The starting design is a 119-residue nanobody set against a barstar family protein from Providencia stuartii, with all three of its CDR loops touching a mostly helical face. All structures and outcomes here are computed, so every verdict on binding is a prediction drawn from a modeled interface.

Target: MISKKKIVIDCTHISDIPSLYCLLGEAFFGWKGYIGSNLDALDDSLINIKSNGKKITFLNSNILIKNIDTTKNIKKYSESYISILTDIFSKHGFCVELH

Starting nanobody: QVQLVESGGGLVQPGGSLRLSCAASGSSFSFIEMGWYRQAPGEQRESVASMTYTGKTDYADSVKGRFTISRDNAKNTVALQMNSLKPEDTAVYYCHAVLIDNTKVLQYWGQGTQVTVSS

Predicted complex (target, then binder):
Amino acid sequence: MISKKKIVIDCTHISDIPSLYCLLGEAFFGWKGYIGSNLDALDDSLINIKSNGKKITFLNSNILIKNIDTTKNIKKYSESYISILTDIFSKHGFCVELH
Amino acid sequence: QVQLVESGGGLVQPGGSLRLSCAASGSSFSFIEMGWYRQAPGEQRESVASMTYTGKTDYADSVKGRFTISRDNAKNTVALQMNSLKPEDTAVYYCHAVLIDNTKVLQYWGQGTQVTVSS
Repeated sequence: MISKKKIVIDCTHISDIPSLYCLLGEAFFGWKGYIGSNLDALDDSLINIKSNGKKITFLNSNILIKNIDTTKNIKKYSESYISILTDIFSKHGFCVELH
Repeated sequence: QVQLVESGGGLVQPGGSLRLSCAASGSSFSFIEMGWYRQAPGEQRESVASMTYTGKTDYADSVKGRFTISRDNAKNTVALQMNSLKPEDTAVYYCHAVLIDNTKVLQYWGQGTQVTVSS
């Protein structure tokens, strides 16, 4: 059960998609928390979470765009991935900020 | 699992227009890129047009100015408006979608729809 009014994700330590979901899981559920491992699983997990207008702030979000695996195998998908991610949170009633 | 269903193919005279549509099932927000490929008899399948989730497009040089790709992210649909059709556009057109699952890039293909441009 999430009790926080604000959720803050510091993106400086995100180097790939798995690390992104590790940070999200911890932010929502604490130590060893799990909120999914892909966009569809995240979407499903949020169905059962009451947003209550909570703010999600991604600090150093340029790091997220730069470091999500956008290289030879994924090309220029990082911006689209982040856009899908934020749209999922917004769909579930969260207020998303990228800083 | 993901299924892609194309529609809108057919026979048209040179100079005519067709609109291809593709609907995807599975997830409403997962596809990071959707697009269209085509394959003429005896040729390799080639990219025609693509659009990322954020709307960035890429077109084959042979179709620029004549074809327009669009997508509806909420419905997981992609469309290709094909104007000023030429006999060399005759091919089977395949819907294509890209999904990111962790670090894996997953690709999905439709069964294809025939487009024939003939007088």

Residues are numbered sequentially along each chain, without an antibody numbering scheme. In CDR1, Phe29 rests on the target's Ile88 and Lys91, Ile32 lies against its Tyr77, Ser80, Tyr81 and Ile84, and Glu33 hydrogen-bonds to its Tyr77. In CDR2, Tyr53, Thr54 and Lys56 meet the target helix between Glu79 and Asp87. CDR3 spans the target's Tyr77, Tyr81, Ser37, Asn38 and Pro18.

Each trial makes one or two swaps in the working design, the best nanobody so far.

## Trial 1: Glu33Asp and Thr54Val

Together, Glu33Asp in CDR1 and Thr54Val in CDR2 are predicted to be harmful. The shorter Asp33 loses its hold on target Tyr77. Val54, lacking threonine's hydroxyl, gives up hydrogen bonding to target Ser80 and sits against Ile84 and Asp87 as the nanobody shifts. Either loss could be responsible, and neither swap is kept.

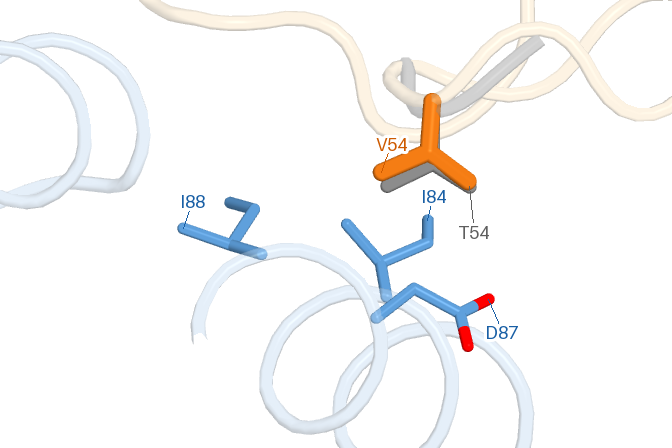
Thr54Val near target Ile84, Asp87 and Ile88, with the old binder laid onto the new pose, the old side chain gray, the new one orange and target residues blue. The close-ups each come from a single predicted structure, whose polar contacts are dashed; the text counts only contacts that most of the models share.

## Trial 2: Ser27Gly and Asn102Arg

Ser27Gly in CDR1 and Asn102Arg in CDR3 are predicted to be harmless as a pair. Ser27 only grazes target Asp40, so glycine gives up little, while Arg102 leans on target Ser37 as the asparagine does. The working design is unchanged.

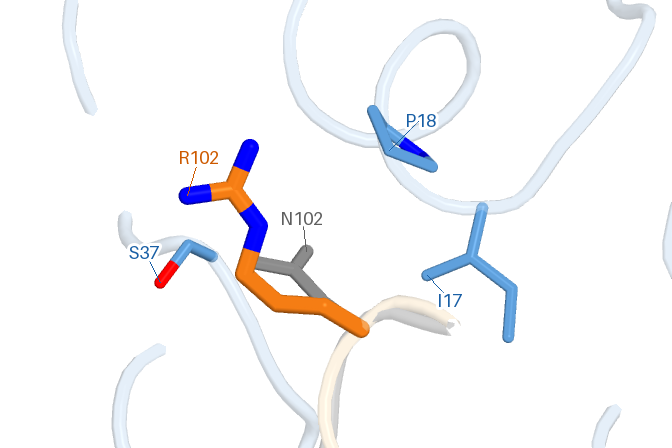
Asn102Arg with target Ile17, Pro18 and Ser37.

## Trial 3: Thr103Asn

With Thr103Asn in CDR3, the nanobody is a poorer predicted binder. Thr103 rests on target Pro18, whereas Asn103 hydrogen-bonds to the target backbone at Ser15, Ile17 and Asn67. The nanobody moves, and Glu33 loses target Tyr77. The new bonds apparently do not make up for the disturbance, and the swap is dropped.

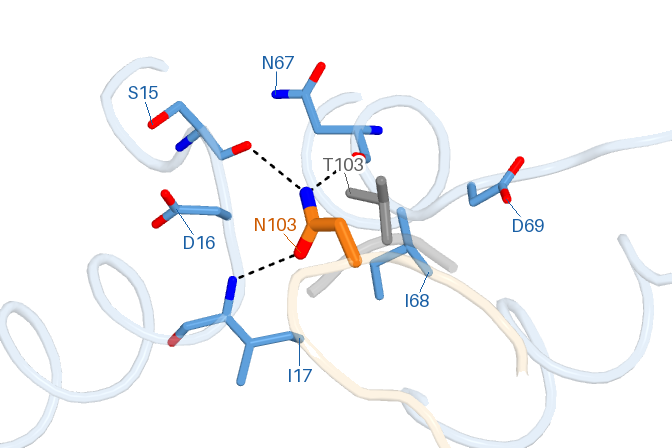
Thr103Asn with target Ser15, Asp16, Ile17, Asn67, Ile68 and Asp69, the old binder laid onto the new pose.

## Trial 4: Ser30Tyr

Ser30Tyr in CDR1 is predicted to be helpful. The small serine hardly reaches target Ile84. Tyrosine lies against the target's Ile84, Ile88 and Asp43, and hydrogen-bonds to Asp43 and Lys91. An aromatic ring tipped with a hydroxyl seems well suited to a hydrophobic patch rimmed by charges. Tyr30 joins the working design.

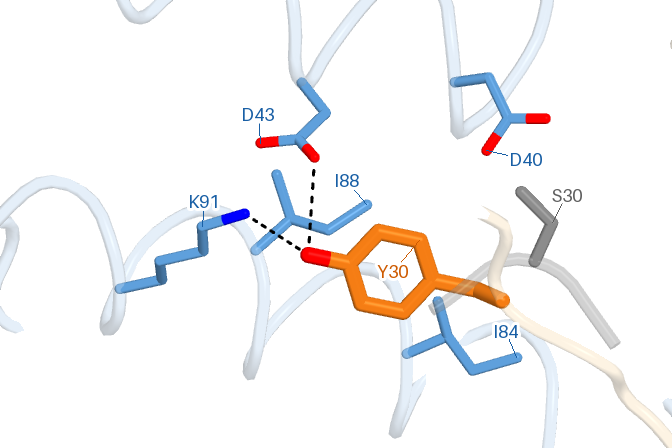
Ser30Tyr with target Asp40, Asp43, Ile84, Ile88 and Lys91.

## Trial 5: Phe29Ser and Ile32Val

Combining Phe29Ser and Ile32Val in CDR1 gives a better predicted binder. With Tyr30 in place, Phe29 only brushes target Asp40, as does its replacement. Val32 keeps target Tyr77 and Ser80 but lets go of Tyr81 and Ile84, while Tyr30 gains target Leu39. Smaller neighbors may let the tyrosine settle, though neither swap can be credited alone. Both carry forward.

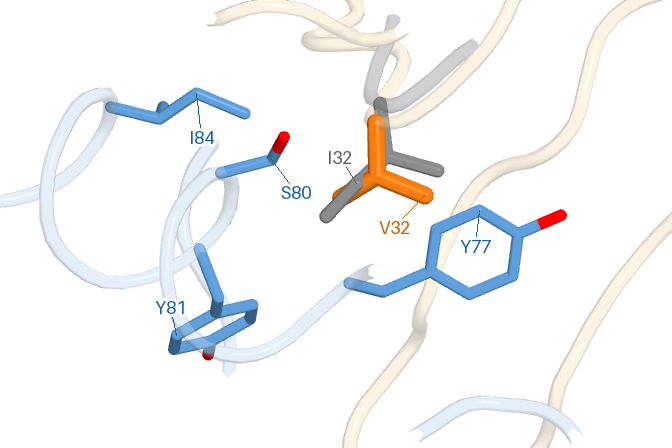
Ile32Val with target Tyr77, Ser80, Tyr81 and Ile84.

## Trial 6: Val32Glu and Asn102Asp

The nanobody carrying Val32Glu and Asn102Asp is expected to be a weaker binder. Glu32 extends to target Tyr81 and Ile84, Asp102 remains loosely engaged, and Tyr30 loses target Leu39. A charge against hydrophobic side chains may be costly, as may added acid near an acidic surface. The pair is discarded.

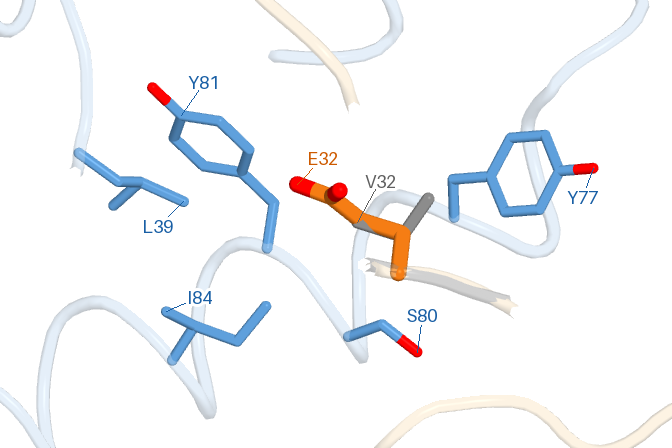
Val32Glu with target Leu39, Tyr77, Ser80, Tyr81 and Ile84.

## Trial 7: Tyr30Gly and Val32Ile

Tyr30Gly with Val32Ile is predicted to be very harmful. Glycine trades all of the tyrosine's packing and side-chain bonds for backbone hydrogen bonding to target Asp40. The pose changes, Ile32 sits on target Tyr81 and Ile84, and Glu33 loses its bonds to target Lys76 and Tyr77. Since Ile32 was present when Tyr30 first helped, the missing tyrosine is the likelier cause. Tyr30 and Val32 stay.

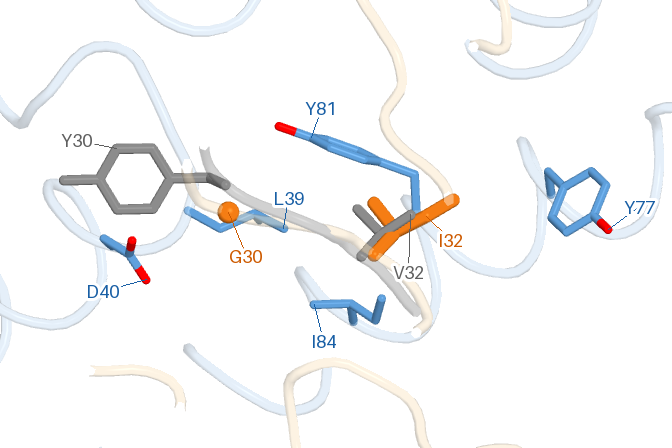
Tyr30Gly and Val32Ile with target Leu39, Asp40, Tyr77, Tyr81 and Ile84, the old binder laid onto the new pose.

## Trial 8: Leu99Gln

Leu99Gln in CDR3 leaves predicted binding about the same. The leucine has no lasting contact with the target, and glutamine merely skims target Asp40, so little seems at stake. Leu99 remains.

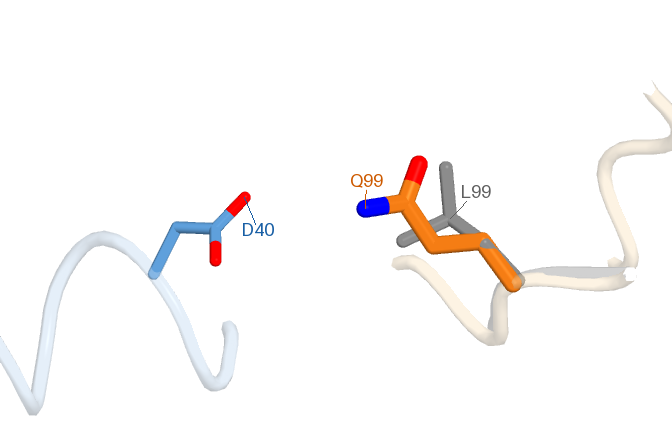
Leu99Gln with target Asp40.

## Trial 9: Thr103Asn

Made in the current working design, Thr103Asn is predicted to be harmless. This time Asn103 keeps the threonine's contact with target Pro18 and adds hydrogen bonding to the backbone of target Ile17, without moving the nanobody. Perhaps the revised CDR1 holds the pose more firmly than in trial 3. With no clear gain, the swap is not kept.

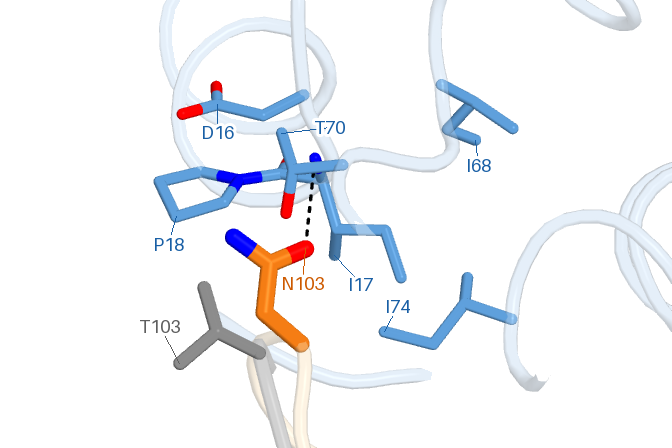
Thr103Asn with target Asp16, Ile17, Pro18, Ile68, Thr70 and Ile74.

## Trial 10: Ser28Thr

Ser28Thr in CDR1 is expected to make little difference. Serine sits at the fringe of target Asp40 and Asp43, and threonine, no longer in reach, only grazes Asp40. The working design keeps Ser28.

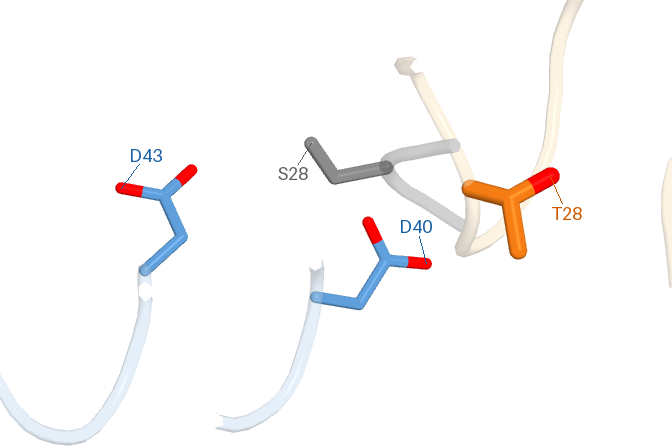
Ser28Thr with target Asp40 and Asp43.

## Trial 11: Thr52Ser

Predicted binding holds steady with Thr52Ser in CDR2. Both side chains make only glancing contact with target Ser80. The backbone of Val32 gains a hydrogen bond to that serine, to no evident benefit, and Thr52 stays.

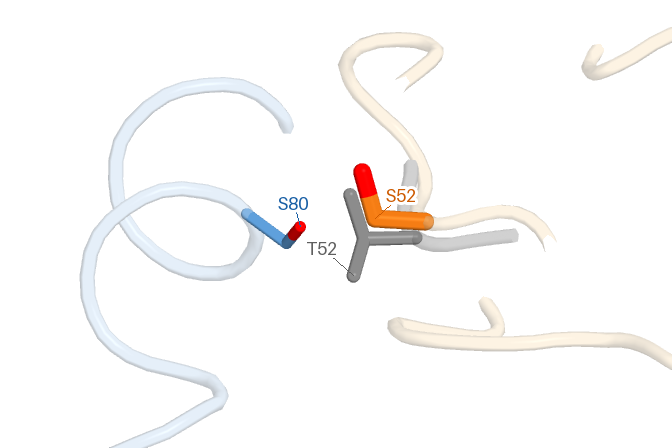
Thr52Ser with target Ser80.

## Trial 12: Phe31Met and Thr103Ser

Phe31Met in CDR1 and Thr103Ser in CDR3 are together predicted to be harmless. Phenylalanine and methionine alike just brush target Ile84. Ser103 loosens the contact with target Pro18, which suggests that this packing is a minor part of the interface. Neither swap is adopted.

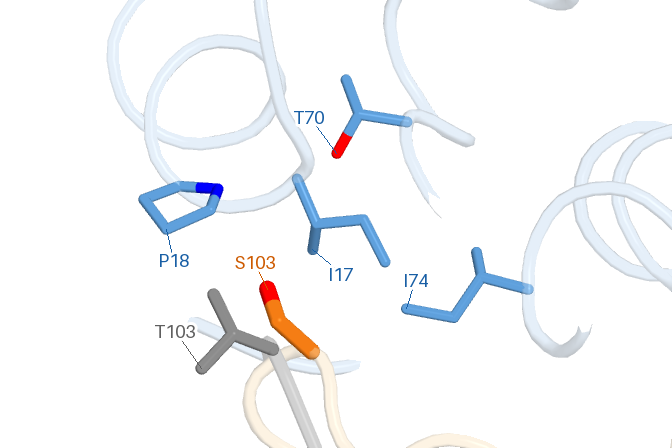
Thr103Ser with target Ile17, Pro18, Thr70 and Ile74.

## Trial 13: Ser29Tyr

Ser29Tyr yields a comparable predicted binder. The serine lightly touches target Asp40, and the tyrosine finds no stable partner, although Ile100 regains target Ile74. A ring is evidently tolerated here, which cautions against attributing the gain in trial 5 to the removal of Phe29. Ser29 is retained.

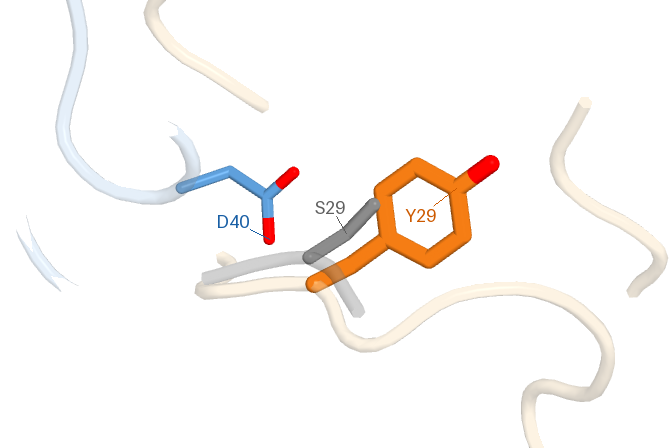
Ser29Tyr with target Asp40.

## Trial 14: Thr52Met and Val98Thr

The pairing of Thr52Met in CDR2 and Val98Thr in CDR3 is predicted to be neutral. Methionine reaches past the threonine's slight contact with target Ser80 to lie on Lys76 and Tyr77, but Glu33 loses its salt bridge to that lysine. Thr98 meets target Tyr77 as valine does. Gains and losses may cancel, and the working design stands.

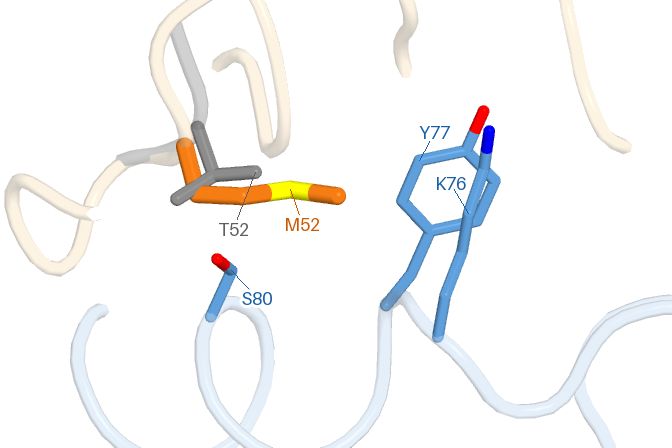
Thr52Met with target Lys76, Tyr77 and Ser80.

## Trial 15: Ser28Arg

With Ser28Arg, the nanobody is expected to be a stronger binder. Where serine only skirts target Asp40 and Asp43, arginine lies against Asp40 and forms a salt bridge with it. Tyr30 picks up that aspartate too. Length and positive charge plausibly supply what threonine could not, and Arg28 enters the working design.

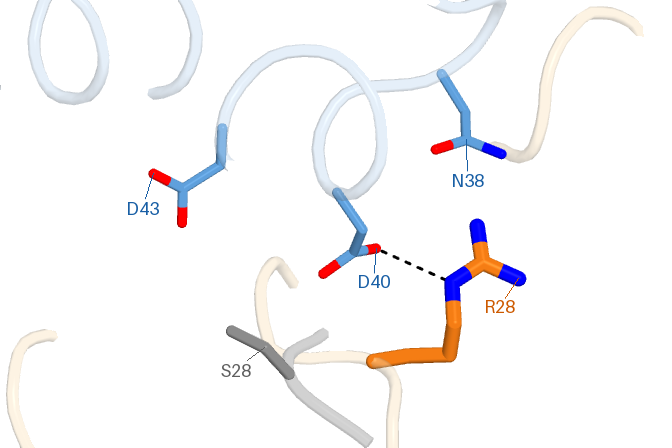
Ser28Arg with target Asn38, Asp40 and Asp43.

## Trial 16: Asp101Arg

Asp101Arg in CDR3 makes a poorer predicted binder. Asp101 rests on target Asn38 and hydrogen-bonds to it, while Arg101 abandons it for a salt bridge with target Asp40. Both Arg28 and the backbone of Ser29 lose their bonds to Asp40, so the arginines appear to compete for the same partner. Asp101 stays.

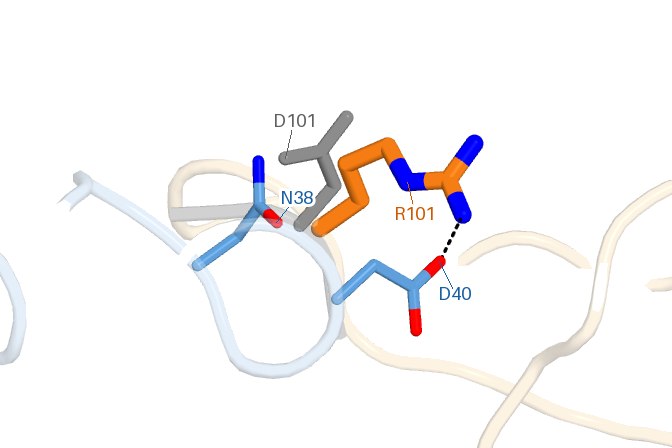
Asp101Arg with target Asn38 and Asp40.

## What this target wants

The best design overall comes from trial 15 and carries Ser28Arg, Phe29Ser, Ser30Tyr and Ile32Val, all in CDR1. It is a far better predicted binder than the start, with a confidently modeled interface.

Final nanobody: QVQLVESGGGLVQPGGSLRLSCAASGSRSYFVEMGWYRQAPGEQRESVASMTYTGKTDYADSVKGRFTISRDNAKNTVALQMNSLKPEDTAVYYCHAVLIDNTKVLQYWGQGTQVTVSS

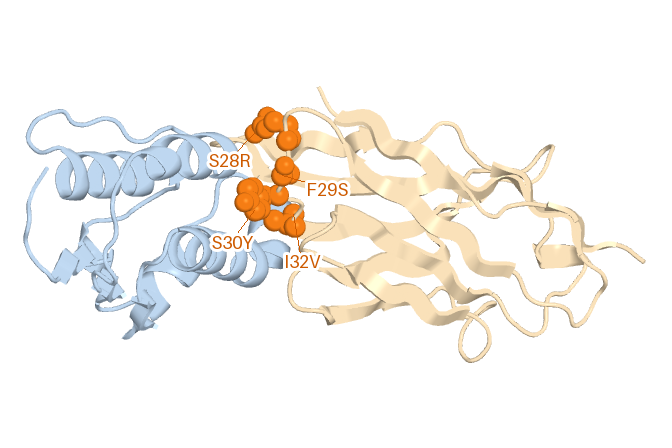
The final complex, with the target pale blue, the binder pale orange and side chains that differ from the start as orange spheres.

Above all, the predictions favor tyrosine at binder position 30, covering the target's Leu39, Ile84 and Ile88 while hydrogen-bonding to Asp43 and Lys91. They also favor a long, positive side chain at 28 to pair with target Asp40, and a compact hydrophobic one at 32 against target Tyr77 and Ser80, though position 32 was never changed alone.

Around these, the favored design keeps Glu33 reaching target Lys76 and Tyr77, Tyr53 along the target helix from Ser80 to Asp87, Val98 and Ile100 on the target's Tyr77 and Tyr81 respectively, and Asp101 bonded to target Asn38. Binder positions 27, 29, 31, 52 and 99 tolerate the swaps tried there, while the response at 103 depends on the rest of the design.

The predictions argue against stripping the side chain from position 30, adding a rival arginine at 101, placing acids at both 32 and 102, and shortening Glu33 while removing the hydroxyl of Thr54. New contacts tend to be poor bargains when they displace those already holding the nanobody in place.